User: I have a 91-residue minibinder aimed at a response regulator receiver protein from Pseudomonadota, and I want to learn what improves it.
Target sequence: MNIGLGDRRRTILLIDADAHARATLRKALEAAGFSVGEAANNREGERTALRIMPDAILAELMTDLADTGTMISERLKASGSRIPCYIVSTASDALMGSVGLHEIGISGVFLKPVEPAIVIQTLKTRLGVRQGDSERA
Starting binder: MSNYITEELIEEITEEVIELLEENGIIIKFVGFEIDNDDDDEDIRLDVTVEFITSDGDVYELEIILDEDNIITLTLTDEDGEEVLYETFAN

Modelled complex:
Amino acid sequence: MNIGLGDRRRTILLIDADAHARATLRKALEAAGFSVGEAANNREGERTALRIMPDAILAELMTDLADTGTMISERLKASGSRIPCYIVSTASDALMGSVGLHEIGISGVFLKPVEPAIVIQTLKTRLGVRQGDSERA
Amino acid sequence: MSNYITEELIEEITEEVIELLEENGIIIKFVGFEIDNDDDDEDIRLDVTVEFITSDGDVYELEIILDEDNIITLTLTDEDGEEVLYETFAN
């Protein structure tokens, strides 16, 4: 049962070279009760993920591919990580490899323009987060 | 010639479903995937479930099944569990 997880802040790692887009999503996630780690590129993101062990990673697709041509989800999976990974992308870029993305550890795609409310809803459902306000009622 | 379902076909089907939903004023913001290789049912070669979450937070589910005869079945289910699309065709 996820009672202890419902009381704990979940940590989300955002990987996106676009500092404005990253800050906008961070602000919304923090307001919803998440802790947020940040990285501007794939390699920083991997080091940060291994250090902070986030509950999920959201990586903008072009940022994720730019450094190595290999997605962070693939490298983390190869090292034994179970951290769920999501990408942020346009439909055309992401859907070109949807089945292949699942096989390399991508759990889903958030489509641009990103709506923070949908990110929050999806992450709460996927991470088993109970609403803190409902626990008090 | 192989009648192999490819990720390209799944992508094309998914894109077409997104377009259909958008034509009806439904904007998709999240796409999730689950692939089930159900070895207990020898009639099914591939079972892909695609979850769509709309800008309003509603959930649609698309199931793509490839059977042993290379027949593809698509079932799109809306938030209330009603089928809004059902198609069967040969790959």
């Amino acid at each position: 049962m996820n009672i202890g997880l419902g009381d704990r802040r979940r940590t989300i790692l955002l990987i996106d070279a676009d500092a404005h887009a990253r800050a906008t999503l961070r602000k919304a996630l923090e307001a919803a009760g998440f802790s947020v780690g940040e990285a501007a590129n794939n390699r920083e993101g991997e080091r940060t993920a291994l250090r902070i062990m986030p509950d999920a990673i959201l990586a903008e697709l072009m940022t994720d591919l730019a450094d190595t041509g290999t997605m962070i989800s693939e490298r983390l999976k190869a090292s034994g990580s179970r951290i769920p990974c999501y990408i942020v992308s346009t439909a055309s870029d992401a859907l070109m490899g949807s089945v292949g993305l699942h096989e390399i550890g991508i759990s889903g795609v958030f489509l641009k323009p990103v709506e923070p409310a949908i990110v929050i809803q999806t992450l709460k459902t996927r991470l088993g987060v109970r609403q803190g306000d409902s626990e008090r009622a | 010639m192989s009648n192999y379902i490819t990720e390209e076909l799944i992508e094309e089907i998914t894109e077409e479903v997104i377009e259909l939903l958008e034509e009806n004023g439904i904007i998709i913001k999240f796409v999730g995937f689950e692939i089930d290789n159900d070895d207990d049912d020898e009639d099914i070669r591939l079972d892909v479930t695609v979850e769509f979450i709309t800008s309003d937070g509603d959930v649609y589910e698309l199931e793509i099944i490839l059977d042993e005869d290379n027949i593809i079945t698509l079932t799109l289910t809306d938030e209330d569990g009603e089928e809004v699309l059902y198609e069967t065709f040969a790959n």
How does the starting design sit on the target?

Reply: Two parts of the binder do most of the work. In its first strand, Lys29 and Val31 pair backbone to backbone with the target's Leu111 and Val109, while Phe30 lies across the target's Tyr86, Gly108, Val109, Phe110, Thr122 and Arg126. The Lys29 side chain also hydrogen-bonds to the backbone of the target's Pro113. In its first helix, Glu7, Ile10, Glu11 and Glu15 rest on the target's Leu95, Met96 and Val99. Further along, binder Glu51 forms a salt bridge with target Arg126, and Ile53 sits on Ile118 and Thr122. These structures are computed, and so is every effect we discuss: each comes from comparing a model's interface scores, not from a measurement.

User: Take the strand first. What do F30A and V31T do together?

Reply: That pair is far inferior to the starting design by the score, so the start remains the incumbent. Phe30 had the broadest contact in the interface, and Val31 held the backbone pairing with target Val109. With Ala30 and Thr31, the model no longer settles on a reliable placement, so there are no new contacts to read. A likely factor is that Ala is too small to replace Phe's aromatic surface, though the step doesn't separate the two edits.

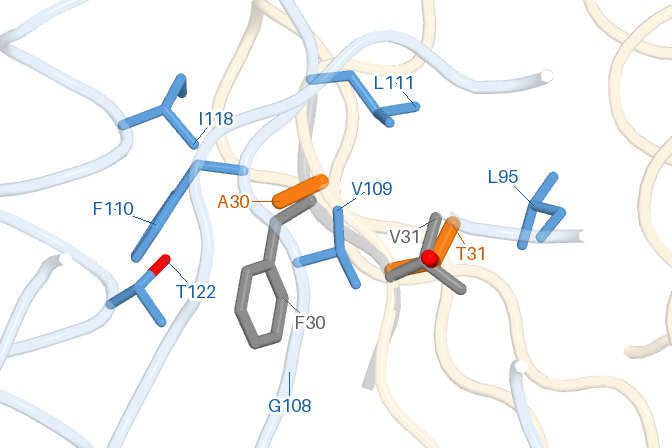
F30A and V31T, laid onto the earlier pose, with old side chains in gray, new ones in orange and target residues including Val109, Phe110 and Thr122 in blue. The close-ups each come from a single predicted structure, whose polar contacts are dashed; the text follows the consensus of the predictions, so the two can differ.

User: Now two large aromatics, E11W on the helix and K29W on the strand?

Reply: By the model, this version is less likely to bind than the incumbent, which stays. Trp11 touches more of the target than Glu11 did, reaching Ala94, Leu95, Leu101 and Val109. Trp29 keeps the backbone pairing with Leu111 and the contacts with Glu115 and Ile118, but the hydrogen bond to Pro113's backbone is gone. The whole pose also shifts, and Ile53 loses Ile118. Trp has no charged amine to stand in for Lys, which may be part of the cost.

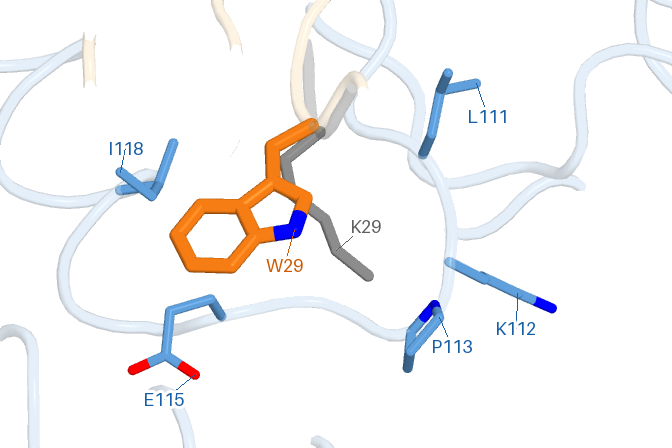
K29W beside the target's Leu111, Lys112, Pro113, Glu115 and Ile118.

User: What about E11K, K29S and F30L in one step?

Reply: The triple is far inferior by the score, and the incumbent holds. Lys11 does gain side-chain hydrogen bonds to the backbones of target Gly97 and Val99. Elsewhere, Ser29 loses both Pro113 and Glu115, and Leu30 no longer reaches Tyr86 or Arg126. The salt bridge from Glu51 to Arg126 disappears as well. Ser is shorter than Lys and Leu lacks Phe's ring, so both probably cover less of the target, but the blame can't be divided among the three.

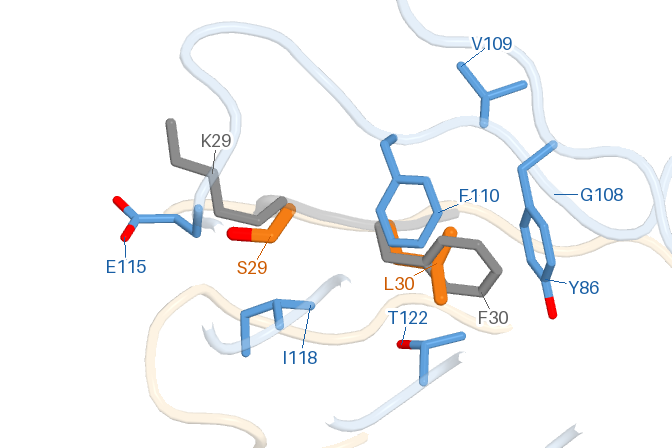
F30L and K29S near the target's Tyr86, Phe110, Glu115, Ile118 and Thr122.

User: And E11I, K29H and F33L, again from the starting design?

Reply: Much less likely to bind, by the model, so nothing is carried forward. Ile11 keeps Leu95 but drops Met96. His29 retains the pairing with Leu111 and the contacts with Glu115 and Ile118, yet loses the bond to Pro113's backbone. Phe33 had rested on target Ser98; Leu33 only grazes Leu101 and Ser107. The loss of Lys29's polar contact is one plausible contributor among three edits.

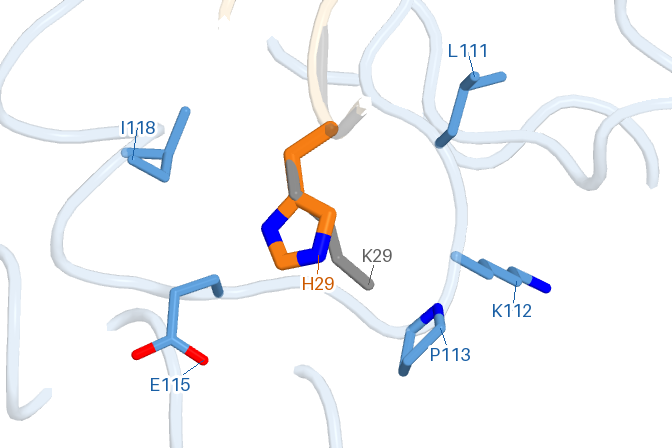
K29H beside the target's Leu111, Lys112, Pro113, Glu115 and Ile118.

User: Suppose Lys29 is left alone and the edits are F33L and E51Y?

Reply: The score puts this one below the incumbent: inferior, though not by the widest margin seen so far. Leu33 finds contacts of its own, on target Val99 and His102. Tyr51 has no lasting contact, whereas Glu51 had paired with Arg126. Phe30 loses its contact with that same arginine. Tyr carries no negative charge to offer Arg126, which probably matters here.

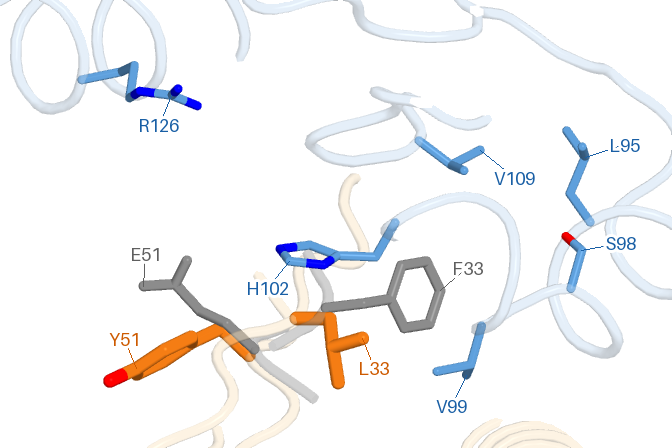
F33L and E51Y near the target's Ser98, Val99, His102 and Arg126.

User: F33L again, this time with K29F?

Reply: Far inferior by the score, and the starting design is still the incumbent. Phe29 keeps everything Lys29 had except the side-chain hydrogen bond to Pro113's backbone. Leu33 moves to target Leu101, and on the helix Glu7 and Glu11 lose Val99 and Leu95. Phe cannot form the hydrogen bond that Lys made, a reasonable partial explanation, with F33L's share unknown.

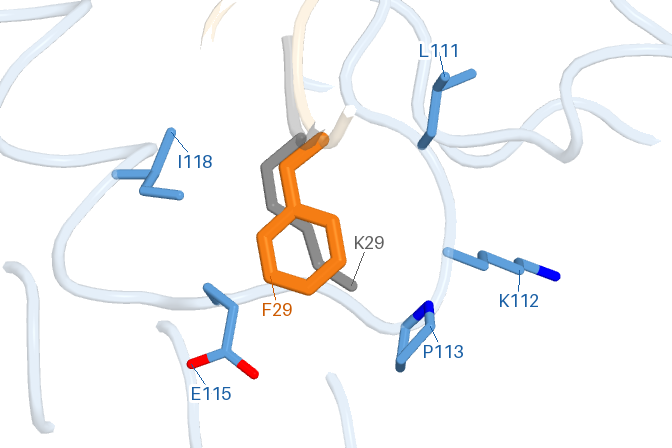
K29F beside the target's Leu111, Lys112, Pro113, Glu115 and Ile118.

User: Next, E11D, T14L and V31Y?

Reply: This triple is superior by the score and becomes the new incumbent. Asp11 stays on target Leu95, gives up Met96 and gains a hydrogen bond with Ser98. Leu14 now sits firmly on Leu95, which Thr14 had hardly met. Tyr31 keeps the backbone pairing with Val109 and adds side-chain contact with Val109 and Leu111. The added nonpolar contact at 14 and 31 suits these greasy target residues and may help, but no single edit can claim the gain.

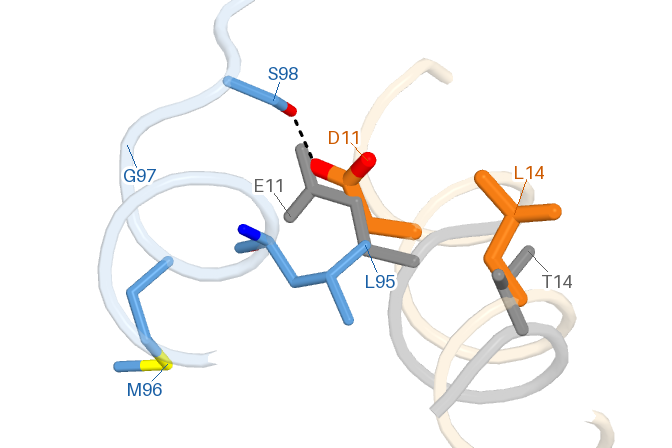
E11D and T14L near the target's Leu95, Met96, Gly97 and Ser98.

User: On that new background, what do F30L and I35L do?

Reply: They make binding far less likely, by the model, and the incumbent is unchanged. Phe30 had its broad contact, and Ile35 rested on target His102. With both as Leu, the predicted placement can't be trusted, so the contacts explain nothing directly. Losing the aromatic ring at 30 is a fair suspect, but I35L came along with it.

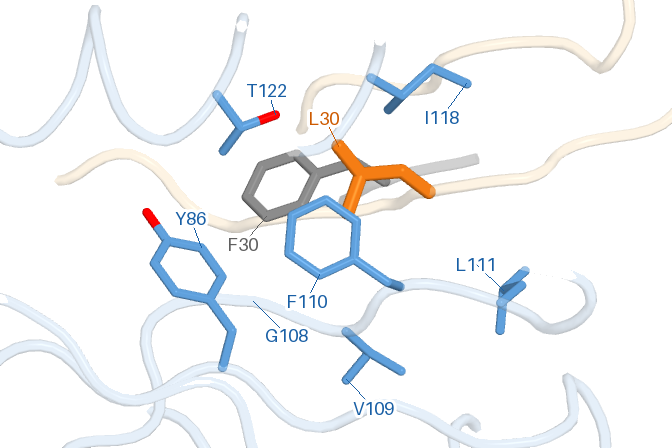
F30L near the target's Tyr86, Val109, Phe110, Ile118 and Thr122.

User: D11S, I28F and G32R?

Reply: Inferior by the score, so the incumbent keeps its place. Ser11 loses the hydrogen bond to target Ser98 and most of its contact with Leu95. Phe28 meets Leu111 only lightly, where Ile28 had sat well. Arg32 lies near target Arg126, and the salt bridge from Glu51 to that residue is lost. Two positive charges close together repel, which could contribute to the drop.

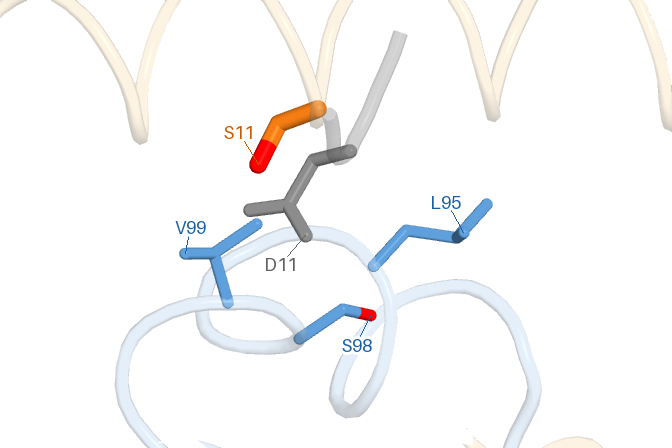
D11S near the target's Leu95, Ser98 and Val99.

User: What if Tyr31 goes back to valine, with F33L beside it: Y31V and F33L?

Reply: No real difference: by the model this version is about as likely to bind as the incumbent, which stays. Val31 keeps the backbone pairing with target Val109 but loses the side-chain contacts with Val109 and Leu111. Leu33 rests on His102, just as Phe33 did. Leu and Phe are both nonpolar, which may be why the swap at 33 is tolerated here. The level result also leaves Tyr31's own value unproven.

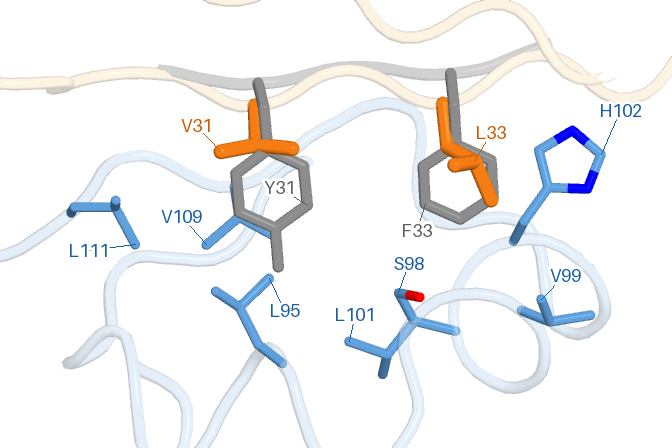
Y31V and F33L near the target's Leu95, His102, Val109 and Leu111.

User: Then M1S with F33M?

Reply: Superior by the score, and the new incumbent. Residue 1 has no lasting target contact before or after. Phe33 had touched only His102; Met33 covers Ser98, Val99 and His102, and its backbone hydrogen-bonds to His102. Nearby, the Asp11 side chain now bonds to Val99's backbone, and Ile18 and Tyr31 reach Leu95. Met's long nonpolar side chain plausibly suits this patch, though the two edits were not tested apart.

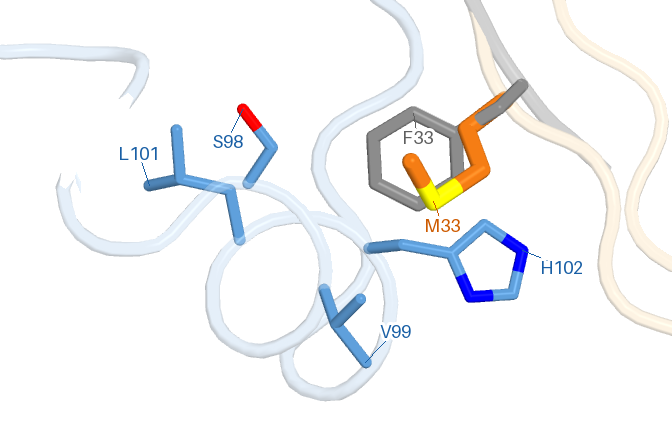
F33M near the target's Ser98, Val99, Leu101 and His102.

User: How about three small trims, I28V, E34D and I35V?

Reply: The score hardly separates this version from the incumbent, so it isn't adopted. Val28 still rests on target Leu111 and Val35 on His102, while residue 34 only brushes His102 as either Glu or Asp. Each edit keeps the character of the side chain, nonpolar for nonpolar and acid for acid, which fits the flat result.

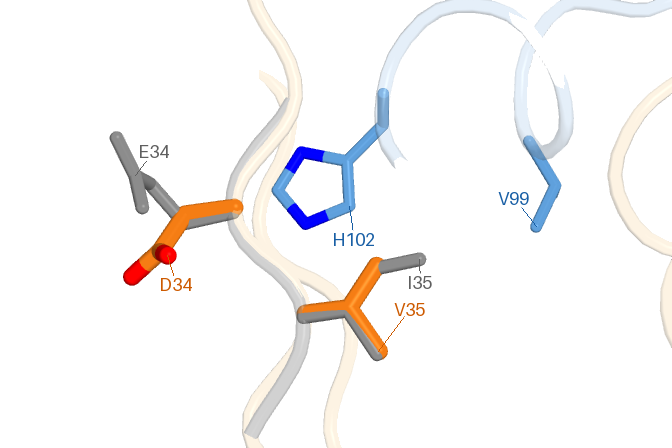
I35V and E34D near the target's Val99 and His102.

User: And in the second strand, E51T with I53P?

Reply: Far less likely to bind, by the model; the incumbent stays. Thr51 gives up the salt bridge with target Arg126, and Pro53 loses both Ile118 and Thr122. Neither new residue has a lasting target contact. Thr has no charge to pair with Arg126, and that probably accounts for some of the loss, alongside whatever the proline does.

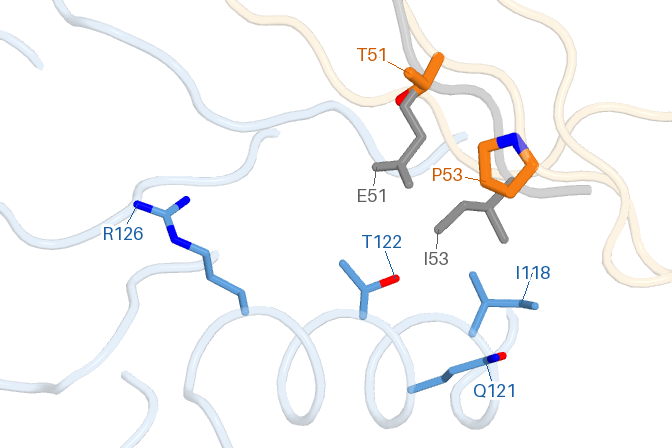
I53P and E51T near the target's Ile118, Gln121, Thr122 and Arg126.

User: F30N, I53D and S55N?

Reply: This is far inferior by the score, with no change of incumbent. Phe30 and Ile53 both had nonpolar contacts with the target, while Ser55 only skimmed Glu115 and Ile118. The model gives no dependable pose for the new version, so its contacts can't be compared. Polar Asn and charged Asp are poor matches for largely nonpolar surroundings, a likely but unseparated cause.

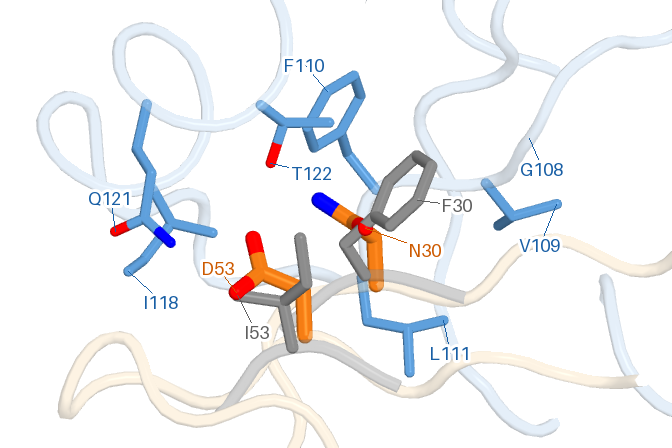
F30N and I53D, laid onto the earlier pose, near the target's Val109, Phe110, Ile118 and Thr122.

User: E16D on the helix, with G32K on the strand?

Reply: About level with the incumbent by the score, so neither edit is kept. Residue 16 has no lasting target contact as Glu or Asp. Lys32 lightly touches Ser107 and Gly108, as Gly32 did, but no longer Arg126, and Phe30 loses Arg126 too. Small contacts are exchanged around Asp11 and Ile35. Nothing in these changes clearly favors either version.

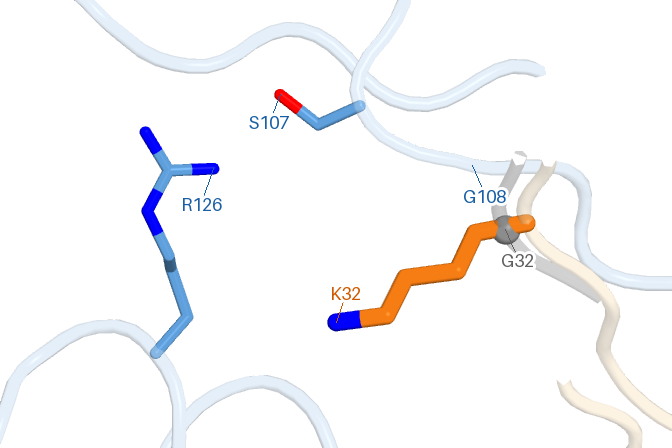
G32K near the target's Ser107, Gly108 and Arg126.

User: And D11I, K29N and E51D?

Reply: The model rates this version far less likely to bind, and the incumbent stands. Asp11 had hydrogen-bonded to the backbones of target Ser98 and Val99; Ile11 only rests on Leu95. Asn29 keeps the pairing with Leu111 but loses Pro113 and Glu115. Asp51 loses the salt bridge with Arg126 despite keeping the negative charge, perhaps because it is shorter than Glu. The three losses can't be weighed separately.

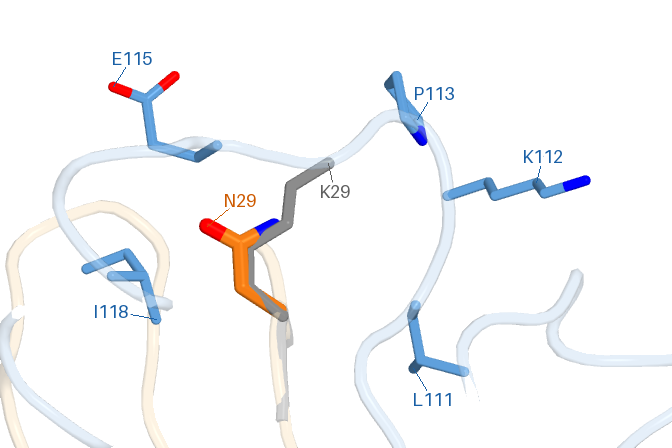
K29N beside the target's Leu111, Lys112, Pro113, Glu115 and Ile118.

User: So which design stands at the end, and what does it carry?

Reply: The best is the version reached with M1S and F33M, built on E11D, T14L and V31Y. It is superior to the starting design by the score; whether it truly binds is unknown.
Final binder: SSNYITEELIDEILEEVIELLEENGIIIKFYGMEIDNDDDDEDIRLDVTVEFITSDGDVYELEIILDEDNIITLTLTDEDGEEVLYETFAN

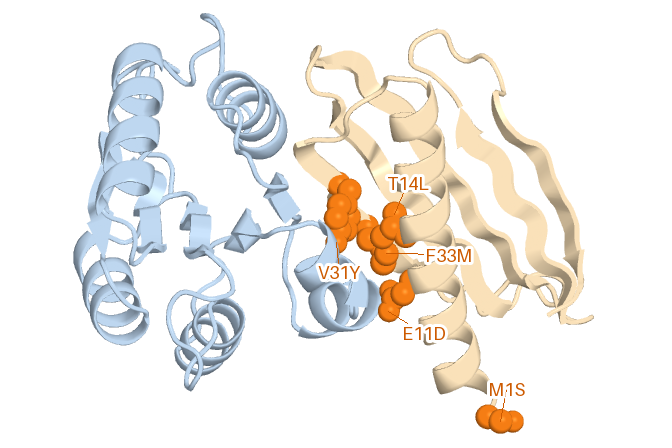
The whole final complex, target in pale blue and binder in pale orange, with the changed side chains Ser1, Asp11, Leu14, Tyr31 and Met33 as orange spheres.

User: What does this target want from a binder, then?

Reply: The predictions favor keeping Phe30, a broad aromatic over Tyr86, Val109, Phe110 and Thr122; every step that replaced it with Ala, Leu or Asn scored far lower, always with other edits present. They favor Lys29 too: Trp, Ser, His, Phe and Asn all kept the backbone pairing with Leu111 but lost the bond to Pro113's backbone, and all scored lower in company. Glu51 looks worth keeping for Arg126, since Tyr, Thr and Asp each lost the salt bridge. At 53, nonpolar Ile is the safer choice over Pro or Asp.

On the helix, an acid at 11 is favored near Ser98 and Val99, with nonpolar Leu14 against Leu95. Met33 appears in the best design, while Leu33 did no better than level with Phe. Tyr31 is compatible with a good score but not shown to be essential. Small nonpolar trims at 28 and 35 look tolerable. Avoid Arg at 32, close to the target's Arg126, though Lys there came out level. Since most edits were tested in groups, these are leanings, not proofs.